The target is a bacterial maltose O-acetyltransferase, possibly a single domain of it.

Target sequence: MALGGITIEDNVQIGPNVTLLTANHDIKQMNILNTKPIHIKQGAWIGARAIILPGITIGEHAIVGAGSVVTKSVANFDVVAGNPAKVIKRNGESHG

Starting nanobody, numbered sequentially along the chain: QVQLVESGGGLVQPRGSLRLSCAASGFVSSIADVSWYRQAPGKEREMVSTIYIMNGRTNYSDSVKGRFTISRDNAKNTVYLHMNSLKPEDTAVYYCNAMDFYGSPWGQGTQVTVSS

A model of the two together, with the target as the first chain:
């Protein structure tokens, strides 16, 4: 469900069966939808069957491992995996 | 799926050099990055180096910066770890790992032993 909007920048790769959620029901008032946009920035790579929760930004060139549940935004160039997803590699430092 | 096979390990003297290979087979077009990890006896597995496949960007742990270089050969679907100025502390089983669309496969490992 994408009620809150989804922005996907250039050169993003998304594997099959990825779920992008932009709405939650309010726990205290289940008849109310809370919508928060998802932004997937340029060059990000999202593995199959990952679930991205509302309001998440996936940073430039970030990698989300297959089957991950992303509960917090991902910094540029970081690699996250797991449920909940955690940083497993920090690829944001230049090697030069 | 994607399968990884490491090779090139062996016994080497301090300050020597080795080149490890990580050959990828199967559906290799789905690989986002390849990393080398190592595990010494009694220690936790640690990241050594990563190469992004799409743009060639590389990263290194502090313990190997300036001594190790990660590279790839697209024609052979192989990632290399060039190890120079080897130290006894580099003794470990070296593993390659890929971030693939469908999982994160590991190779079987190749032993590197640096002995005086």
């Amino acid at each position: 469900m994408a009620l809150g909007g989804i922005t996907i920048e250039d050169n993003v790769q998304i594997g099959p069966n990825v779920t992008l959620l932009t709405a939650n029901h309010d726990i205290k008032q289940m008849n109310i939808l809370n919508t928060k946009p998802i932004h997937i920035k340029q060059g990000a790579w999202i593995g199959a069957r990952a679930i991205i929760l509302p309001g998440i930004t996936i940073g430039e060139h970030a990698i989300v491992g297959a089957g991950s549940v992303v509960t917090k935004s991902v910094a540029n160039f970081d690699v996250v995996a797991g449920n909940p997803a955690k940083v497993i590699k920090r690829n944001g430092e230049s090697h030069g | 799926q994607v399968q990884l096979v490491e090779s090139g390990g062996g016994l080497v003297q301090p300050r020597g050099s080795l080149r490890l290979s990580c050959a990828a087979s199967g559906f290799v077009s789905s690989i986002a990055d390849v990393s080398w990890y190592r595990q010494a006896p009694g220690k936790e597995r640690e990241m050594v180096s990563t190469i992004y496949i799409m743009n060639g960007r590389t990263n290194y742990s502090d313990s190997v910066k300036g001594r190790f270089t990660i590279s790839r050969d697209n024609a052979k679907n192989t990632v290399y770890l060039h190890m120079n100025s080897l130290k006894p502390e580099d003794t470990a089983v070296y593993y390659c790992n890929a971030m693939d669309f469908y999982g994160s496969p590991w190779g079987q490992g190749t032993q590197v032993t640096v002995s005086s």

All structures and binding changes described here are computational predictions, not laboratory measurements.

The first design carries Ala32→Leu in CDR1 of the nanobody, where the alanine rests against target Trp45. Predicted binding is weaker than for the starting sequence, which remains the current lead. The variant cannot be placed reliably on the target, so its contacts are unknown, but leucine may be too bulky for the space beside the tryptophan.

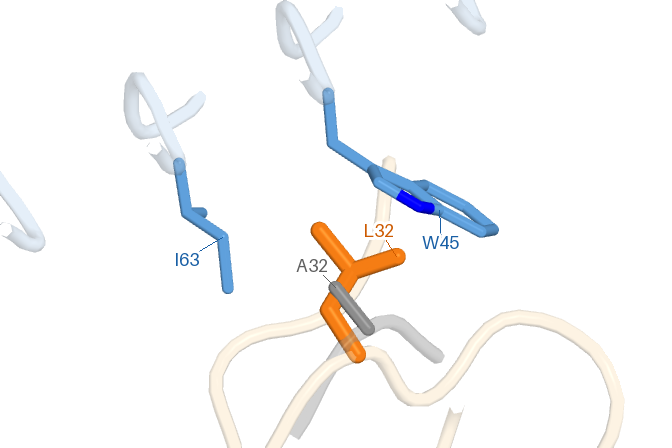
Ala32→Leu beside target Trp45 and Ile63, with the old side chain in gray, the new one in orange and target residues in blue. The close-ups each come from a single predicted structure, whose polar contacts are dashed; the text follows the consensus of the predictions, so the two can differ.

Asn59→Tyr changes a CDR2 residue that hydrogen bonds to the backbone of target Arg90. The mutation is predicted to be tolerated, with no gain, and is not kept. The tyrosine gives up the hydrogen bond and lies against target Asn91, suggesting an even trade between the two kinds of contact.

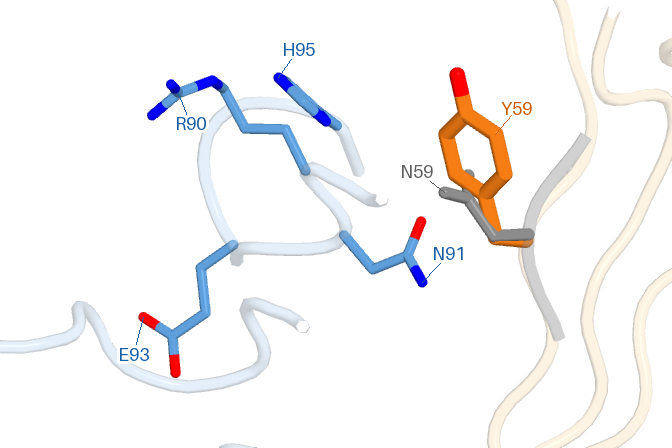
Asn59→Tyr with target Arg90, Asn91, Glu93 and His95.

Ala32→Ser adds a hydroxyl to the CDR1 methyl group that touches target Trp45. Predicted binding is reduced, and no dependable binding mode emerges. Since both a larger hydrophobic residue and a small polar one fare worse than alanine, this position probably needs a side chain that is both small and nonpolar.

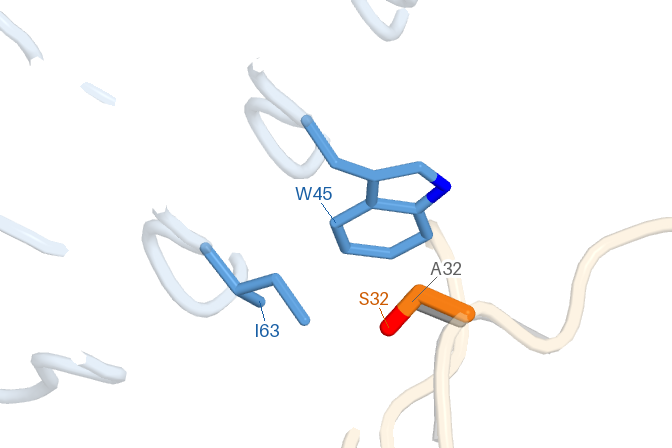
Ala32→Ser next to target Trp45 and Ile63.

In CDR3, Tyr102→Gln removes an aromatic ring that contacts target Pro16 and Ala48. Predicted binding is essentially unchanged, and the current lead stands. Those contacts give way to a hydrogen bond with target Arg49 that involves the backbone. The ring therefore seems dispensable, at least when another interaction takes its place.

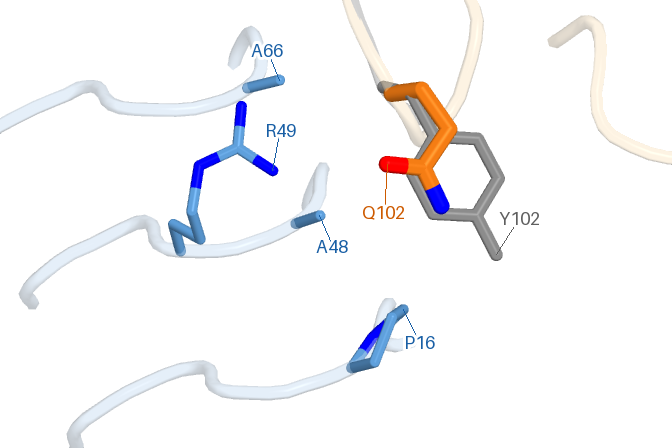
Tyr102→Gln with target Pro16, Ala48, Arg49 and Ala66.

Tyr52→Gln + Asn59→Glu alters two CDR2 residues: the tyrosine touches target Ile63 and Asn91, and the asparagine bonds to the backbone of target Arg90. The pair is predicted to be tolerated without benefit and is not adopted. Gln52 keeps the Ile63 contact and hydrogen bonds to the backbone of target His61, while Glu59 rests against Asn91. Nanobody Asn55 also gains a hydrogen bond to His61. The new interactions apparently do no more than offset those lost.

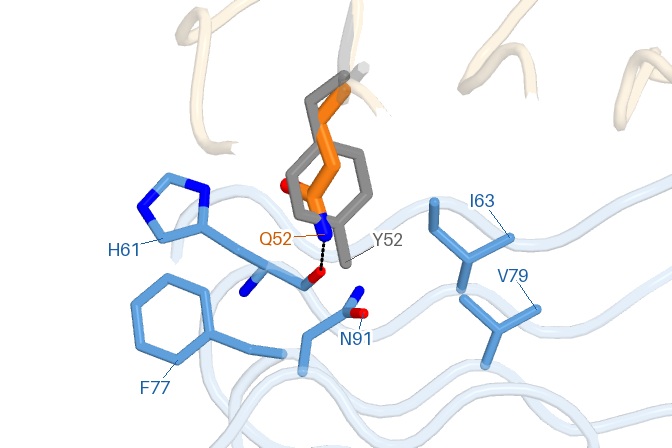
Tyr52→Gln among target His61, Ile63, Phe77, Val79 and Asn91.

The next design is Asp100→Gln + Tyr102→Arg, both in CDR3. The aspartate only grazes target Trp45 and Ala66, whereas the tyrosine lies against target Pro16 and Ala48. This variant is expected to be a weaker binder than the current lead, and its placement is uncertain. Removing a negative charge and adding a positive one near target Arg49 could be unfavorable, although the two effects cannot be separated.

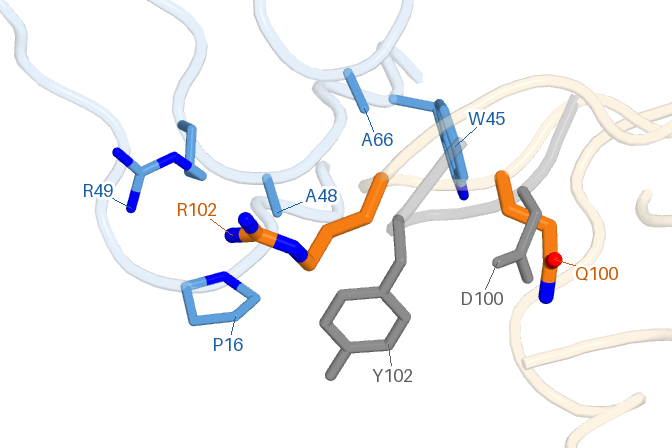
Asp100→Gln + Tyr102→Arg overlaid on the pose of the current lead, with target Pro16, Trp45, Ala48, Arg49 and Ala66.

Ser35→Asp replaces a CDR1 hydroxyl that hydrogen bonds to target Lys89. The mutation is predicted to be damaging and yields no trustworthy complex. An acid might seem a natural partner for lysine, but nanobody Asp33 already forms a salt bridge with Lys89. A second carboxylate so close by may repel the first or be costly to bury.

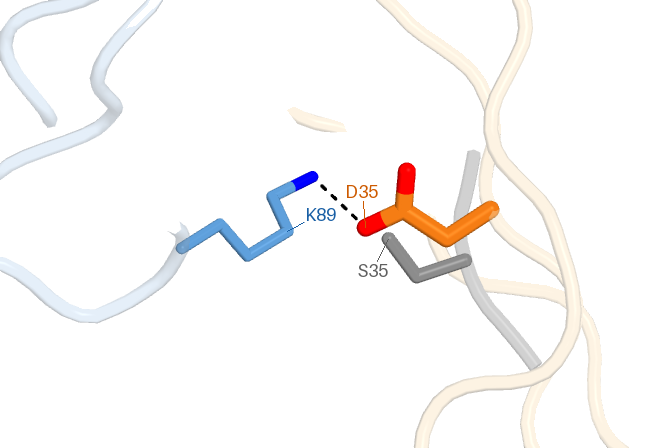
Ser35→Asp and target Lys89.

Phe101→Asp affects a CDR3 residue whose ring contacts target Gln13, Ile14, Gly15, Trp45 and Ile46, and whose backbone hydrogen bonds to that of target Ala48. Predicted binding is weaker, with no well-defined docking arrangement. The likely reason is that a short, charged side chain cannot cover this largely nonpolar surface and sheds water there without a compensating partner.

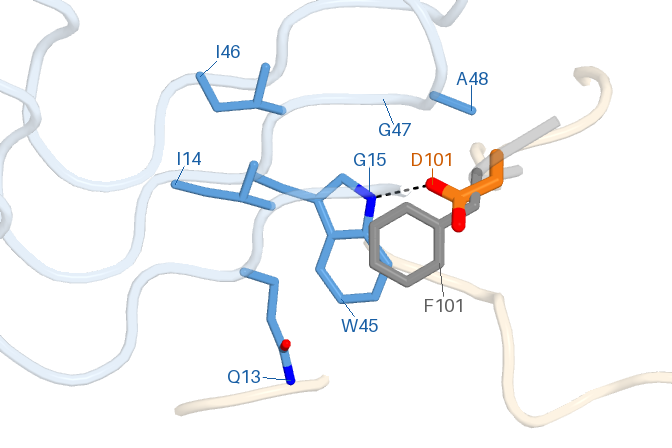
Phe101→Asp with target Gln13, Ile14, Gly15, Trp45, Ile46, Gly47 and Ala48.

Asn59→Arg puts a long, basic side chain in place of the CDR2 amide bonded to the backbone of target Arg90. Predicted binding is effectively unchanged, so the starting sequence is still the current lead. The arginine leans on target Asn91 and hydrogen bonds to its backbone. Tyrosine, glutamate and arginine have each reached Asn91 without a net gain, suggesting that this position accommodates varied chemistry.

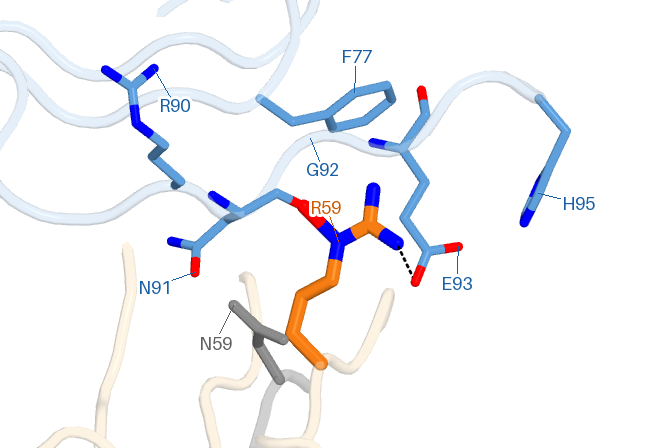
Asn59→Arg near target Phe77, Arg90, Asn91, Gly92, Glu93 and His95.

Tyr52→Phe + Phe101→Val removes the hydroxyl from the CDR2 ring touching target Ile63 and Asn91, and shrinks the CDR3 residue spanning target Gln13 to Gly15, Trp45 and Ile46. Predicted binding is improved, and this design becomes the current lead. Phe52 keeps the tyrosine's contacts and adds target Val79. Val101 sits against target Trp45 and Gly47, preserving the backbone bond to Ala48. Better nonpolar fit at either site could account for the gain, and neither mutation is tested alone.

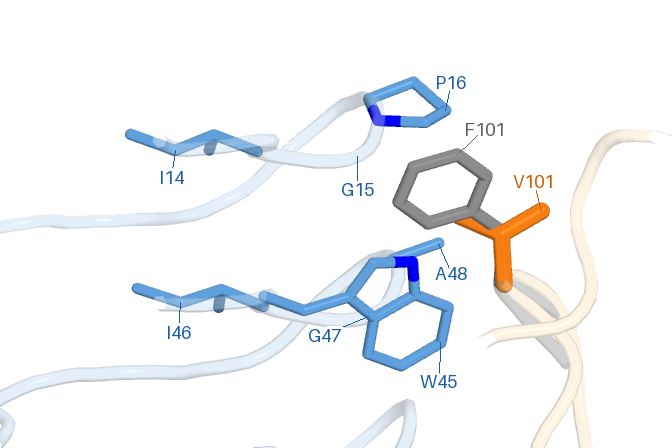
Phe101→Val with target Ile14, Gly15, Pro16, Trp45, Ile46, Gly47 and Ala48.

On this background, Asn59→Thr + Asp100→Pro changes the CDR2 partner of the target Arg90 backbone and the CDR3 residue that brushes target Trp45 and Ala66. Predicted binding is much weaker, and the complex cannot be modelled reliably. Proline restricts the backbone and could distort CDR3 just before the bond between nanobody Val101 and target Ala48. The branched threonine may also contribute. Both mutations are discarded.

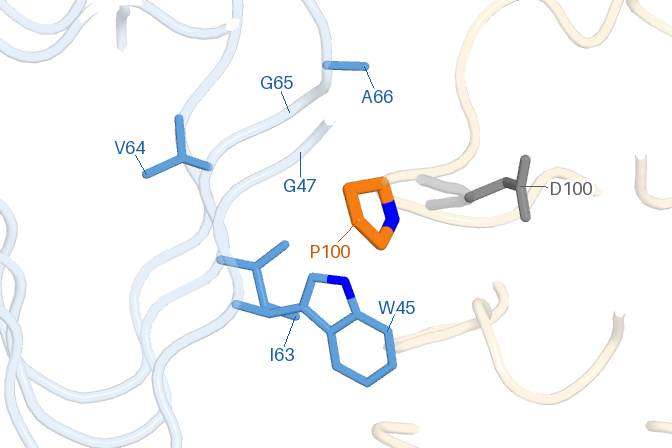
Asp100→Pro with target Trp45, Gly47, Ile63, Val64, Gly65 and Ala66.

Thr58→Asp + Asn59→Arg changes neighboring CDR2 residues. The threonine has no consistent target contact, and the asparagine bonds to the backbone of target Arg90. The combination is predicted to be severely damaging relative to the current lead and gives no credible pose. Arg59 alone was tolerated in the starting sequence, so suspicion falls on Asp58 or the pairing, though the background also differs. The known contacts do not explain the loss.

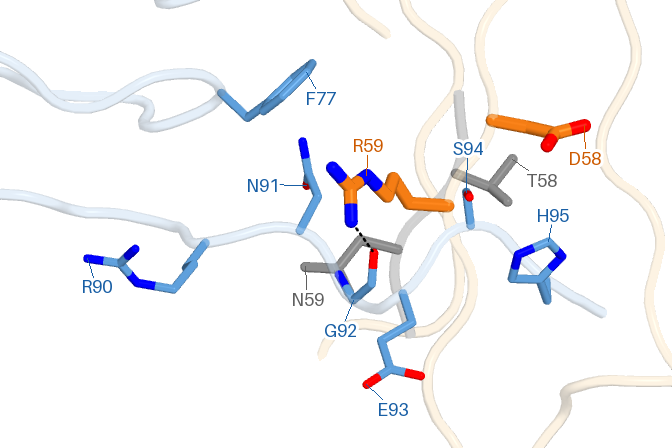
Thr58→Asp + Asn59→Arg with target Phe77 and the stretch from Arg90 to His95.

Phe52→Met exchanges the CDR2 ring touching target Ile63, Val79 and Asn91 for a flexible hydrophobic chain. The mutation is predicted to be advantageous and is carried forward. Methionine retains Asn91 but trades the other contacts for target His61 and Phe77. Nanobody Asp33 gains a hydrogen bond to Asn91 and nanobody Arg57 gains one to its backbone, while nanobody Met54 loses contact with target Gln13. The slimmer side chain may let the surrounding residues settle more closely around Asn91.

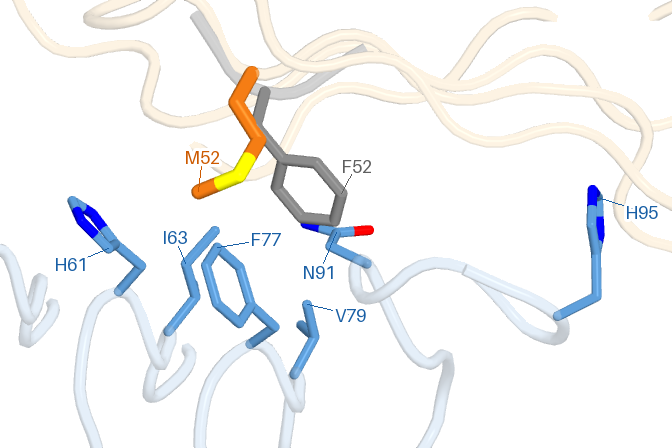
Phe52→Met among target His61, Ile63, Phe77, Val79, Asn91 and His95.

Met52→Arg + Met99→Phe replaces two methionines, one in CDR2 against target His61, Phe77 and Asn91, the other in CDR3 against target Ile63, Val79 and Ile88. This design is expected to be a far weaker binder than the current lead, and its position on the target is unresolved. Arginine would bring a charge into a partly hydrophobic site, and a rigid ring may not fit where Met99 lies among branched side chains. Either could be responsible.

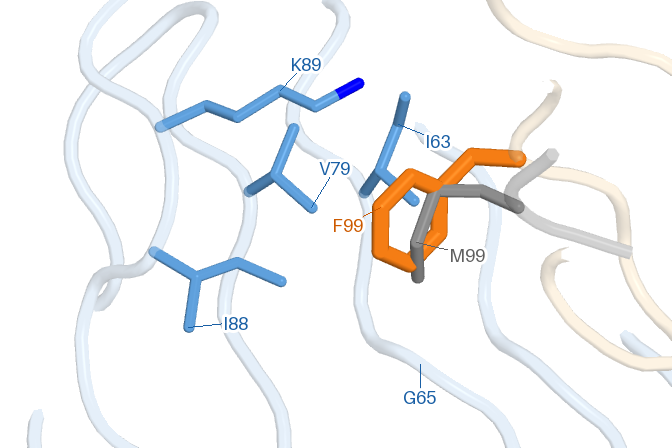
Met99→Phe with target Ile63, Gly65, Val79, Ile88 and Lys89.

Val101→Leu lengthens the CDR3 side chain that contacts target Trp45 and Gly47. Predicted binding is stronger, making this the current lead. Leucine keeps Trp45 and the backbone bond to target Ala48, and reaches target Gln13 in place of Gly47, although nanobody Tyr102 loses its own contact with Ala48. A medium-sized aliphatic residue plausibly fills this site better than valine while keeping the hydrophobic character that aspartate lacked.

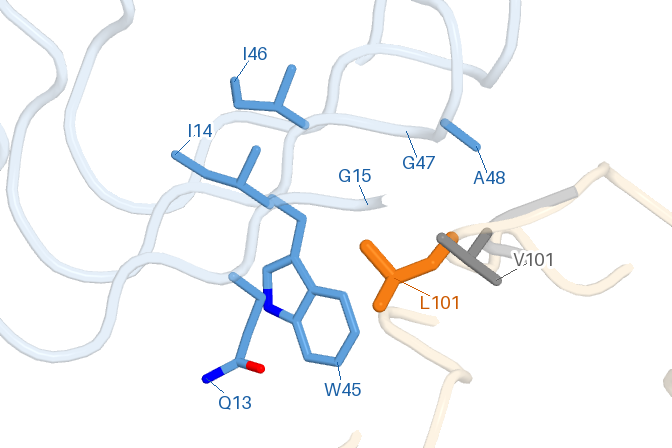
Val101→Leu with target Gln13, Ile14, Gly15, Trp45, Ile46, Gly47 and Ala48.

Ser29→Arg + Arg57→Tyr combines mutations in CDR1 and CDR2. The serine makes only glancing contact with target Trp45, while the arginine touches target Phe77 and Gly92 and hydrogen bonds to the Asn91 backbone. Predicted binding is improved, and both mutations are retained. Arg29 remains marginal to the interface. Tyr57 loses the hydrogen bond but keeps Phe77 and Gly92 and extends across target Glu93, Ser94 and His95. Nanobody Asp33 and Thr50 now lie against Asn91, with Thr50 also hydrogen bonding to it. Broader coverage of the target's C-terminal segment is a plausible explanation, though the tyrosine's contribution is not isolated.

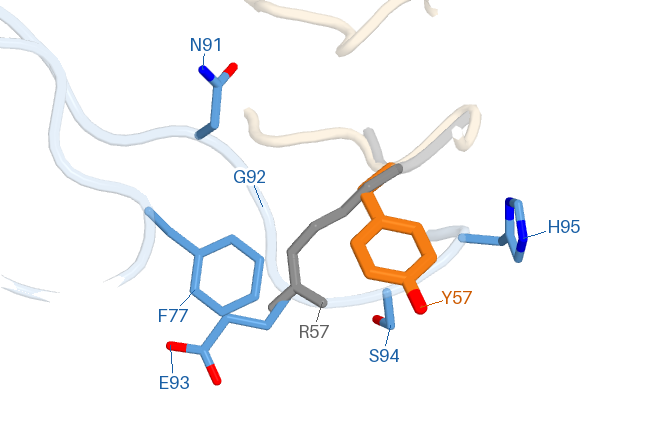
Arg57→Tyr with target Phe77, Asn91, Gly92, Glu93, Ser94 and His95.

The best design overall is this last one, which differs from the start by Ser29→Arg + Tyr52→Met + Arg57→Tyr + Phe101→Leu. Its predicted binding is much stronger than that of the starting nanobody, and its interface is modelled with confidence.

Final sequence: QVQLVESGGGLVQPRGSLRLSCAASGFVRSIADVSWYRQAPGKEREMVSTIMIMNGYTNYSDSVKGRFTISRDNAKNTVYLHMNSLKPEDTAVYYCNAMDLYGSPWGQGTQVTVSS

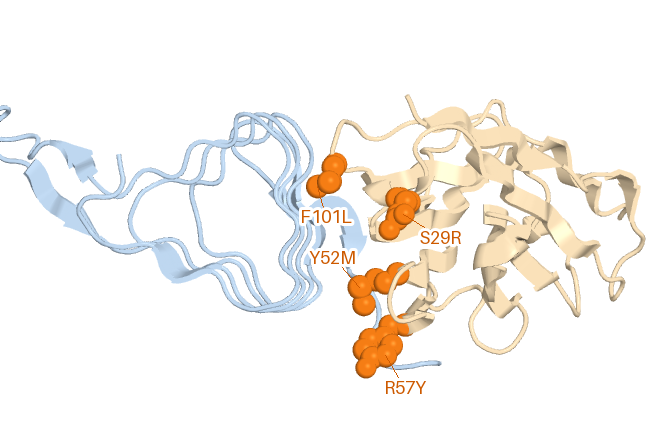
The final complex, with the target in pale blue, the nanobody in pale orange and the side chains that differ from the start as orange spheres.

The predictions favor a binder that covers the target's nonpolar surface around Trp45, Ile63, Val79 and Ile88 with well-sized hydrophobic side chains. Nanobody position 32 does best as alanine against Trp45 and Ile63. Position 101 favors leucine against Trp45 and Gln13, with its backbone bonded to target Ala48. Met99 covers Ile63, Val79 and Ile88, although it was never varied alone. On the polar side, nanobody Asp33 and Ser35 hold target Lys89 through a salt bridge and a neutral hydrogen bond.

CDR2 engages target Asn91 and the residues that follow it. Here the predictions favor flexible methionine at nanobody position 52, against target His61 and Asn91, and a design with tyrosine at 57, lying across Phe77 and Gly92 to His95. Nanobody Asp33 and Thr50 hydrogen bond to Asn91, and the backbone of nanobody Thr58 pairs with that of target Ser94. Positions 59 and 102 allow some substitution, with no predicted gain.

The predictions argue against added bulk or polarity at nanobody position 32 and against aspartate at 35 or 101. Replacing Asp100, or introducing Asp58, Arg52, Phe99, Thr59 or Arg102, also calls for caution, although each of these appeared only in a double mutant with weaker predicted binding.